Client: My target is a MerR family transcriptional regulator from the Terrabacteria group, and my binder is a 73-residue minibinder. What is the site like?

Target sequence: MYKIGEFSILAKTTIKTLRYYEKEKLLIPYFIDKESGYRYYETNQLVDLAKIISLRQIGLSINEIKQILINENDYNNILKSRKQNIEQELNLCKNQLTKINYILEGKVMNYEVITKELPEYTIYYKEARIKDFSEIIGFILSSGEECEKLNPDIKCISPDYCYINYLDEEFKKDNMLIRYAQAVEKEGISNETIKFKKLKPVNAVCIYSKGSYENLPNAYSFIMKYIEENNYEIIESPRERYIDGMWNKDSEEEWLTEIQVPVRKKN

Starting binder: MEEVKRLIDEYEELSGKKFTARALELMLKFAETEEGEEEMERVVRVFIRSYEKNNKYSGFIPYIIRALDKVFN

Predicted starting complex, target first:
Amino acid sequence: MYKIGEFSILAKTTIKTLRYYEKEKLLIPYFIDKESGYRYYETNQLVDLAKIISLRQIGLSINEIKQILINENDYNNILKSRKQNIEQELNLCKNQLTKINYILEGKVMNYEVITKELPEYTIYYKEARIKDFSEIIGFILSSGEECEKLNPDIKCISPDYCYINYLDEEFKKDNMLIRYAQAVEKEGISNETIKFKKLKPVNAVCIYSKGSYENLPNAYSFIMKYIEENNYEIIESPRERYIDGMWNKDSEEEWLTEIQVPVRKKN
Amino acid sequence: MEEVKRLIDEYEELSGKKFTARALELMLKFAETEEGEEEMERVVRVFIRSYEKNNKYSGFIPYIIRALDKVFN
Repeated sequence: MYKIGEFSILAKTTIKTLRYYEKEKLLIPYFIDKESGYRYYETNQLVDLAKIISLRQIGLSINEIKQILINENDYNNILKSRKQNIEQELNLCKNQLTKINYILEGKVMNYEVITKELPEYTIYYKEARIKDFSEIIGFILSSGEECEKLNPDIKCISPDYCYINYLDEEFKKDNMLIRYAQAVEKEGISNETIKFKKLKPVNAVCIYSKGSYENLPNAYSFIMKYIEENNYEIIESPRERYIDGMWNKDSEEEWLTEIQVPVRKKN
Repeated sequence: MEEVKRLIDEYEELSGKKFTARALELMLKFAETEEGEEEMERVVRVFIRSYEKNNKYSGFIPYIIRALDKVFN
């Protein structure tokens, strides 16, 4: 048998910790001398203490460890619960690290991330591969003109809803596949270039990029990281919406772009 | 060029809104070629129609001005 001081050396555990475990009835000395109050431990209690230390290092409470030591059937359920808690903490830390890395890279954190259900929309849209950015102007004009010709009585909804999609699998400065979409009050007549579609309600992760359009790549990077870390799956191309900009705001700081990414939760 | 400027003035008077200096710069720069001038006349006529009649074109201004920015920047 070992006195508490000798046992503490063998176990590489402080006397204070051993007294705490006795107080909590987690590890009780084999013998306590009635007159001196000296505590004595057996060699077999080194194994018990090693188990306790190992479970404490995983972050289990004293009561959880007692449950495991008394009834080993609770072992798996307690560990599964602890694993889930650790996974949640890990996701939170990943989000914080992403924000810190953006700050350290000198990037501006002007993002608000919102998860919302986008409503049903009836849209007209035009989709085409565009040679370069100068052709987008005519493309947007022609989409509206063609829709008006076929559907003179159709009106845009109020409040307004329209967006652009860049449909290529990578960034391009030319030969871009784009869609321009405009929400309207009712479905009209389509042709080979102007189409109507009813967009079903969909959950989306949305971000607001404030300021210069140079910030848009950072906003996309942040929202894609957010989607991955929160176990979402992207199901449709992002909807890029220009809310405020150089047409109506002199101050670049007041420019506002919304990116809406349709998603679903991964199983 | 003179027709583009006249149409812009007509829009601003009709709507009571003013384009920013940056937006005007892009619009006029695009109109410096004959082909660009014709297209910018179409653009501003659509902006006027958007205000006057109904909103089939209601979203066009932000997206056209953004496209001009991409052309030059």

Consultant: The site combines a helix bearing exposed hydrophobic side chains, strands rich in tyrosine, and a loop presenting methionine and tryptophan, with acidic residues around the edge. The binder lays its fourth helix across it, with support from its second and third helices and its loops. The structures, like every gain, loss and neutral effect described here, are computational estimates rather than measurements.

Client: Does the D69L variant bind the target more tightly or more loosely than the starting design?

Consultant: More loosely, by prediction. Binder Asp69, in helix 4, rests against target Met246. Leucine keeps that contact and reaches target Tyr213 and Trp255, but neighbouring binder Lys70 loses its hydrogen bond to target Tyr166. The extra hydrophobic contact does not pay off, and the start remains the running best.

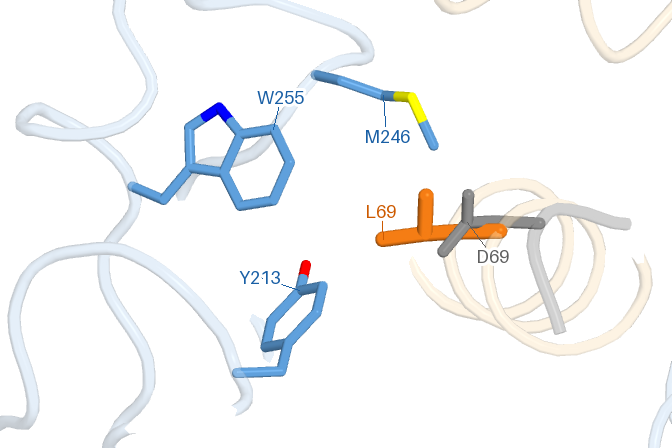
D69L beside target Tyr213, Met246 and Trp255, with the old side chain in gray, the new one in orange and target residues in blue. Here and below, any dashes link polar atoms that lie close in one sampled model; some don't hold up in repeat predictions, and the text doesn't count them.

Client: Does P62D make it a weaker binder?

Consultant: Yes, it is predicted to be far weaker. Binder Pro62, early in helix 4, lies against target Trp247. Aspartate still touches that ring and hydrogen-bonds to it, but binder Ile61 loses its own contact with Trp247, and binder Glu39 and Lys70 also lose interactions. A charge is probably costly in this aromatic setting.

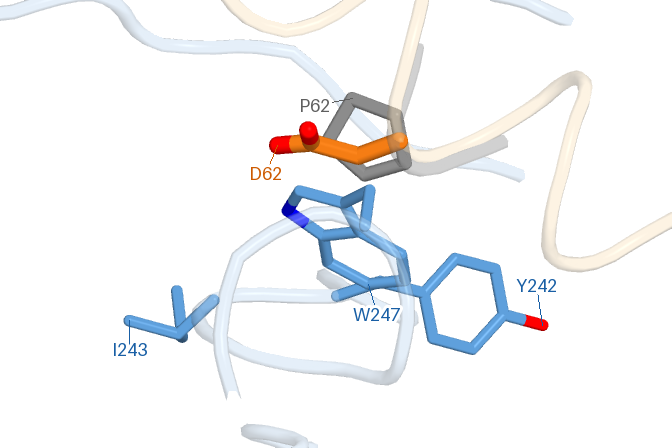
P62D with target Tyr242, Ile243 and Trp247.

Client: Would D69V leave it binding any differently from the running best?

Consultant: Yes, more weakly in the model. Valine keeps aspartate's contact with target Met246 and adds Tyr213, while binder Thr20 parts from target Lys249. Both hydrophobic replacements thus touch more of the target yet fare worse, which the contacts do not readily explain.

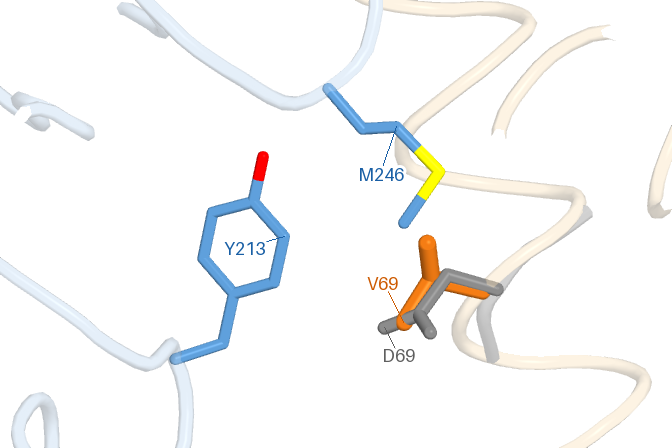
D69V with target Tyr213 and Met246.

Client: If the R66V variant were made, would it lose grip?

Consultant: Yes, its grip is expected to loosen. Binder Arg66, in helix 4, lies against target Tyr213 and Tyr242. Valine touches both and adds Trp247, with mixed changes elsewhere. A long, positively charged side chain may suit these rings better, and valine's branching near the backbone is generally unfavorable in a helix.

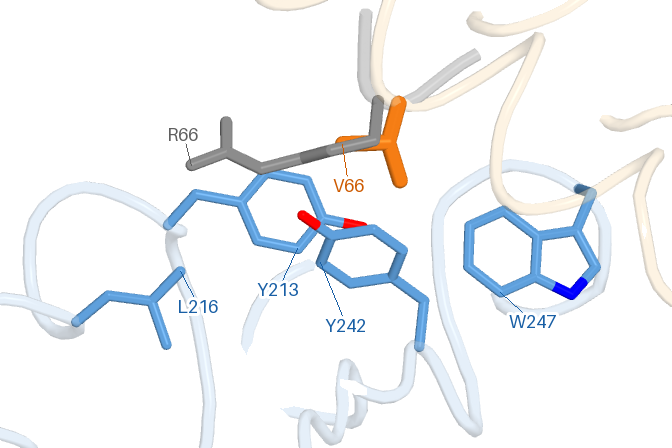
R66V with target Tyr213, Leu216, Tyr242 and Trp247.

Client: Is binding tighter or looser with R42F?

Consultant: Looser, as computed. Binder Arg42, in helix 3, leans on target Leu141 and forms a salt bridge with Glu145. Phenylalanine touches both but cannot pair with the charge. That is the likely cost, even though binder Lys56 gains a salt bridge to target Glu148.

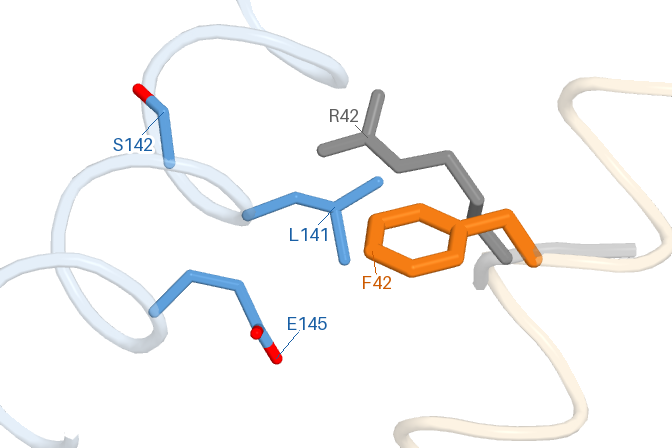
R42F with target Leu141, Ser142 and Glu145.

Client: Does N55D weaken the binder?

Consultant: No, it is predicted to be about equivalent. Binder Asn55, in the loop before helix 4, only grazes target Cys156. Aspartate meets target Lys155 instead, without forming a salt bridge. The mutation is not kept, so the running best is still the start.

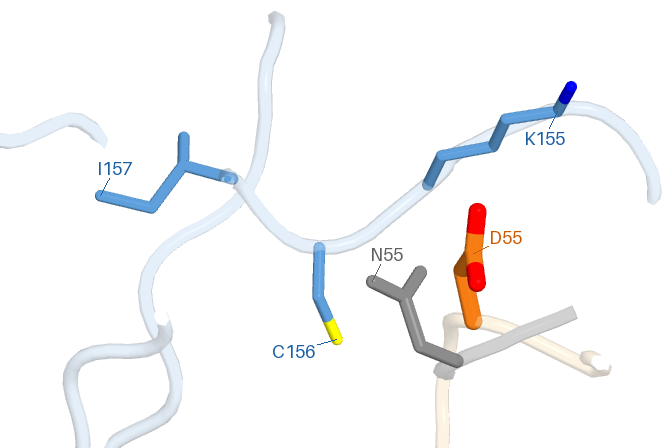
N55D with target Lys155, Cys156 and Ile157.

Client: Would F60Q change how it binds?

Consultant: Yes, it is predicted to bind more strongly. Binder Phe60, in helix 4, contacts target Ile140, Gly144 and Tyr180. Glutamine stays against Ile140 and Tyr180 and adds a hydrogen bond to the Ile140 backbone, suggesting that this spot rewards a polar tip. Binder Lys53 and Asn54 also gain hydrogen bonds to the backbone of a target loop, although binder Arg49 loses its salt bridge to target Glu148. F60Q becomes the running best.

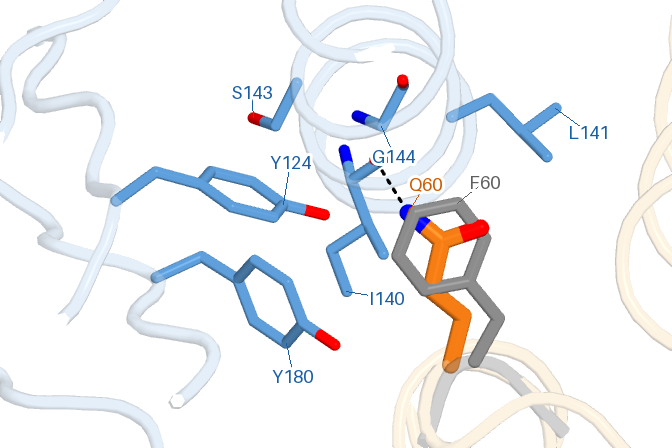
F60Q with target residues including Ile140, Gly144 and Tyr180.

Client: Would adding R66Q loosen its grip?

Consultant: Yes, the modelled grip loosens. Glutamine touches target Tyr213 and Tyr242 as arginine does, but binder Lys53 loses its hydrogen bonds to the target backbone. Since valine and glutamine both keep the tyrosine contacts and both fall short, arginine's charge or reach may be what matters.

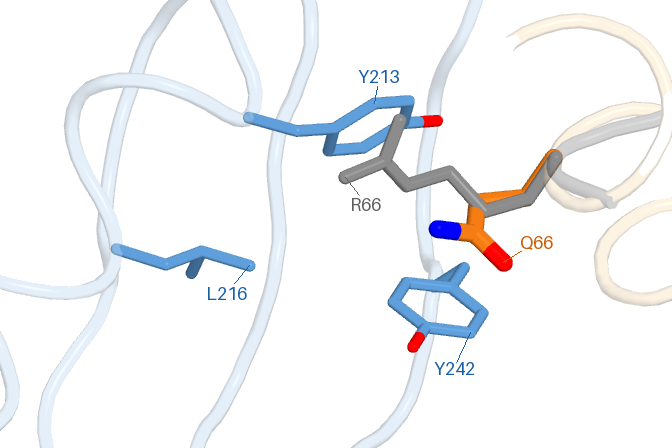
R66Q with target Tyr213, Leu216 and Tyr242.

Client: Does V46S bind more tightly or more loosely than the running best?

Consultant: More tightly, according to the prediction. Binder Val46, in helix 3, touches target Leu141 and Glu145, whereas serine hardly reaches Leu141. Elsewhere, binder Thr20 gains a backbone-to-backbone hydrogen bond with target Trp247, and binder Pro62 meets target Tyr242. Perhaps the smaller side chain lets the binder settle more favorably. The running best is now V46S/F60Q.

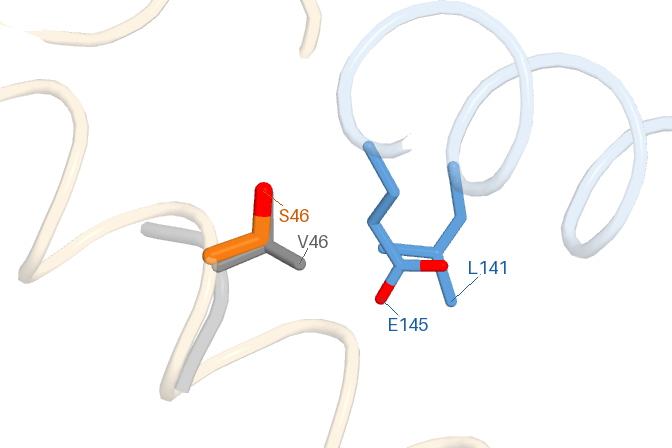
V46S with target Leu141 and Glu145.

Client: Is the binder weaker with P62F?

Consultant: Yes, weaker in the computation. Phenylalanine touches target Tyr242 and Trp247, just as proline does. Some contacts appear nearby, but Trp247 loses both its contact with binder Ile61 and its backbone bond to binder Thr20. Aspartate also separates Ile61 from that ring, so compact proline seems to let its neighbours fit.

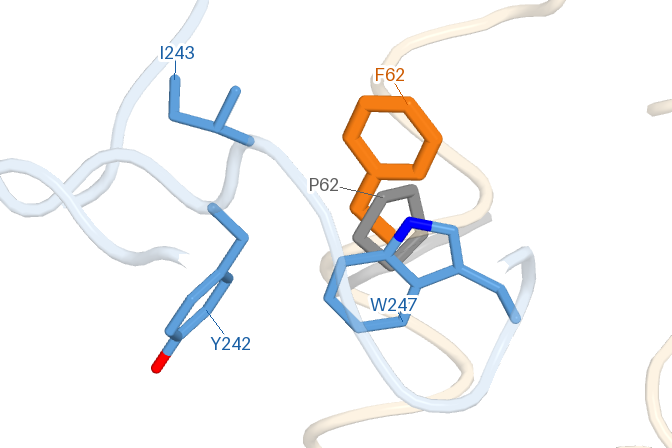
P62F with target Tyr242, Ile243 and Trp247.

Client: Would R42I bind any differently from the running best?

Consultant: Yes, the prediction is weaker binding. Isoleucine preserves the contact with target Leu141 but gives up the salt bridge to Glu145, and binder Thr20 loses its bond to target Trp247. A new hydrogen bond from binder Ser46 to Glu145 apparently does not compensate.

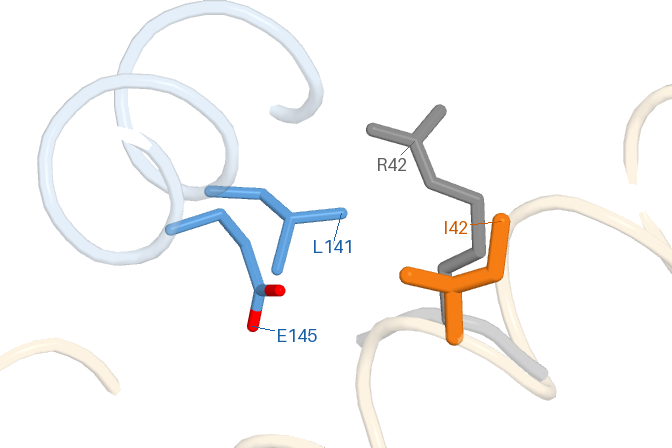
R42I with target Leu141 and Glu145.

Client: Would the R22N variant lose grip?

Consultant: No, its predicted grip stays about the same. Binder Arg22, in helix 2, touches target Trp255, while asparagine touches Met246 instead. Binder Ala23 and Leu26 also reach Met246 as binder Thr20 stops resting on it. This looks like an even trade, and arginine stays.

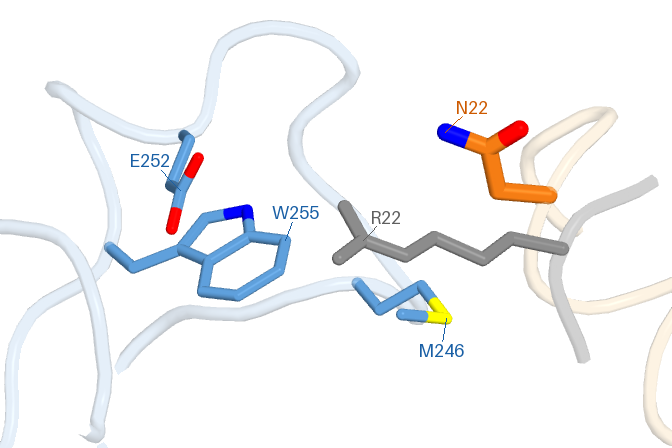
R22N with target Met246, Glu252 and Trp255.

Client: Does Q60V make binding tighter or looser?

Consultant: Looser, in the model. Valine cannot make glutamine's hydrogen bond to the backbone of target Ile140, no longer touches that residue, and only skims Tyr180. With phenylalanine also ranking below glutamine, the position appears to want both reach and a hydrogen-bonding group.

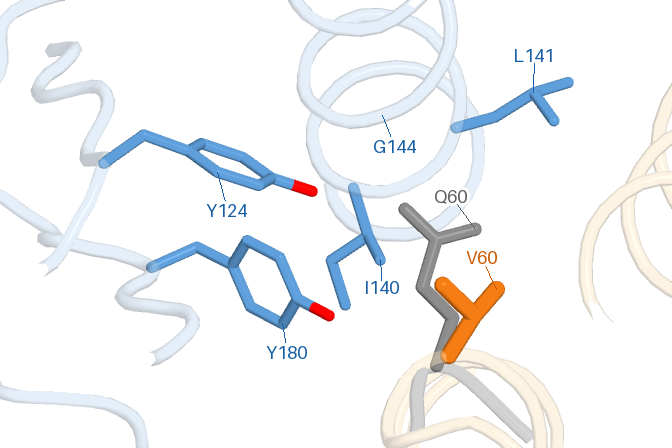
Q60V with target residues including Ile140, Gly144 and Tyr180.

Client: Does V71K make it a weaker binder?

Consultant: Not weaker, just about equivalent by prediction. Binder Val71, near the end of helix 4, touches target Phe133 and Ser134. Lysine merely brushes Ser134, and binder Lys70 loses its hydrogen bond to target Tyr166. These edge contacts seem to count for little. The running best is unchanged.

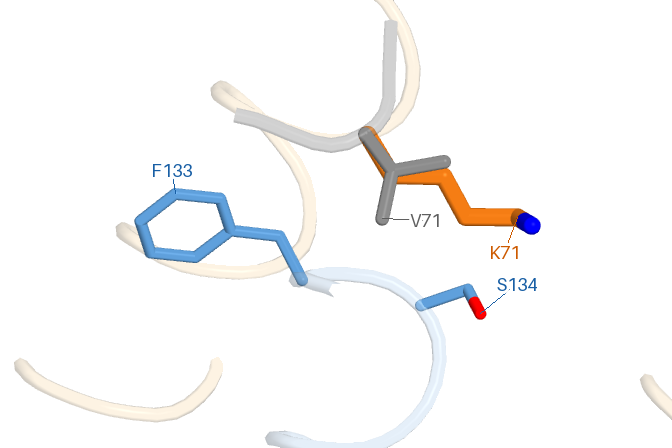
V71K with target Phe133 and Ser134.

Client: Would R42Y make any difference to binding?

Consultant: Yes, it is computed to bind more weakly. Tyrosine touches target Leu141 and even hydrogen-bonds to Glu145, but the salt bridge is gone, as are hydrogen bonds from binder Thr20 to target Trp247 and from binder Asn54 to target Cys156. Phenylalanine, isoleucine and tyrosine all lack arginine's positive charge, which is plausibly their shared shortcoming.

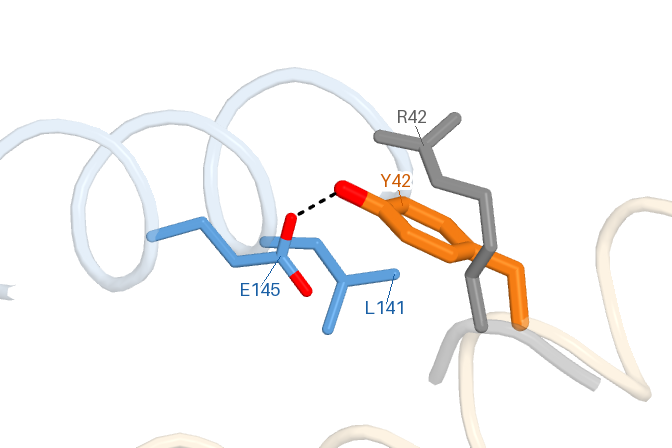
R42Y with target Leu141 and Glu145.

Client: If T20M were made, would the binder lose grip?

Consultant: Yes, its grip is predicted to loosen greatly. Binder Thr20, in a loop, nestles against target Met246, Asn248, Lys249 and Asp250 and hydrogen-bonds to the backbones of Met246 and Trp247. Methionine touches only Trp247. The whole binder shifts, and its Lys53 loses its bonds to the target backbone. Small, polar threonine probably anchors this loop where a longer side chain cannot fit.

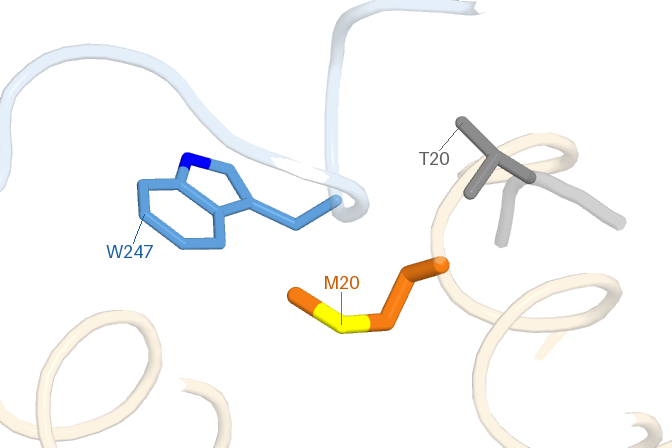
T20M with target Trp247, the old binder laid onto the new pose.

Client: Does V71T bind more tightly or more loosely than the running best?

Consultant: Neither; it is expected to bind about as well. Threonine gives up valine's contact with target Phe133 and adds a hydrogen bond to the Ser134 backbone, while the bond from binder Lys70 to target Tyr166 disappears. The position again looks tolerant, and valine stays.

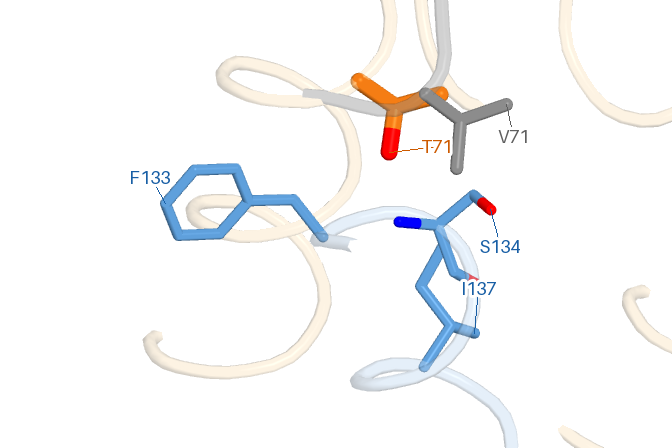
V71T with target Phe133, Ser134 and Ile137.

Client: Does Y57P weaken binding?

Consultant: No, it is predicted to strengthen it, and the mutation is kept. Binder Tyr57, in the loop before helix 4, touches target Gly144 and Glu148 in the starting design but has no lasting target contact in the running best. Nor does proline. Binder Lys56 gains contact with target Asp160, while binder Pro62 leaves target Tyr242. The contacts do not explain the gain, though proline may stiffen the loop in a useful shape.

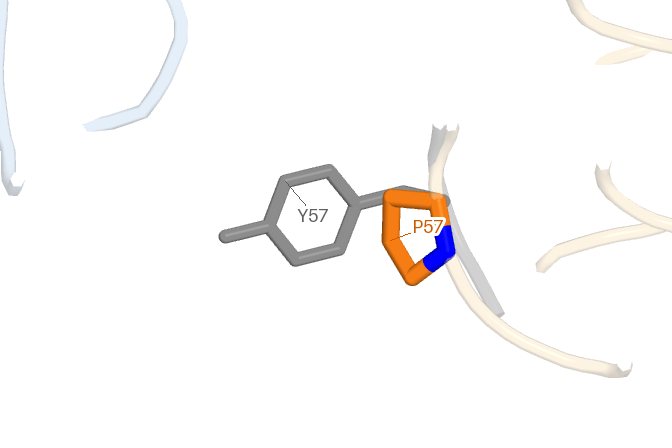
Y57P, with no target residue close enough to be drawn.

Client: Which design is best overall?

Consultant: V46S/F60Q/Y57P, which is predicted to bind far better than the start, with a confidently modelled interface.

Final binder: MEEVKRLIDEYEELSGKKFTARALELMLKFAETEEGEEEMERVVRSFIRSYEKNNKPSGQIPYIIRALDKVFN

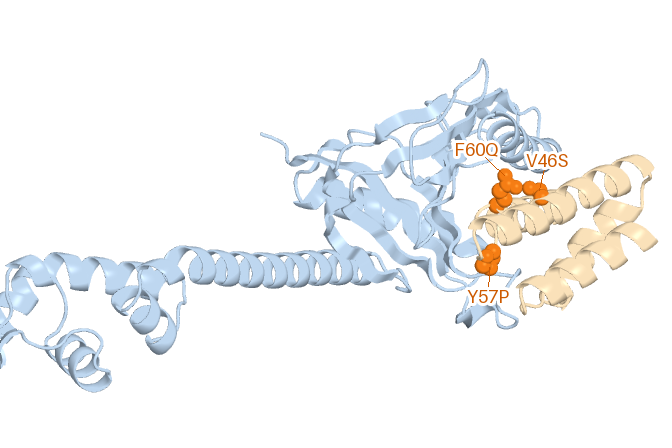
The whole final complex, with the target in pale blue, the binder in pale orange and the side chains that differ from the start as orange spheres.

Client: What does this target want from a binder?

Consultant: The predictions favor a largely hydrophobic helix 4 with well-placed hydrogen bonds to the target backbone. Binder Ile61, Pro62 and Ile65 gather around target Trp247, while binder Ile64, Ala67 and Leu68 cover target Ile136, Ile137 and Ile140. Binder Tyr63 lies on the strands and bonds to the backbones of target Cys162 and Tyr242. Of these binder positions only 62 is varied, so the case for the others rests on contacts alone.

On the binder, the trials favor small, polar Thr20 and compact Pro62, where the largest predicted losses occur. They also favor glutamine at 60 to reach the target backbone, arginine at 42 to pair with target Glu145, and arginine at 66 against the target's tyrosines. Small Ser46 and rigid Pro57 help with little or no direct contact, while positions 22, 55 and 71 tolerate the replacements tried.

The predictions argue against methionine at 20, an acidic or bulky residue at 62, uncharged residues at 42 or 66, and hydrophobic replacements for Gln60 or Asp69, even where these touch more of the target.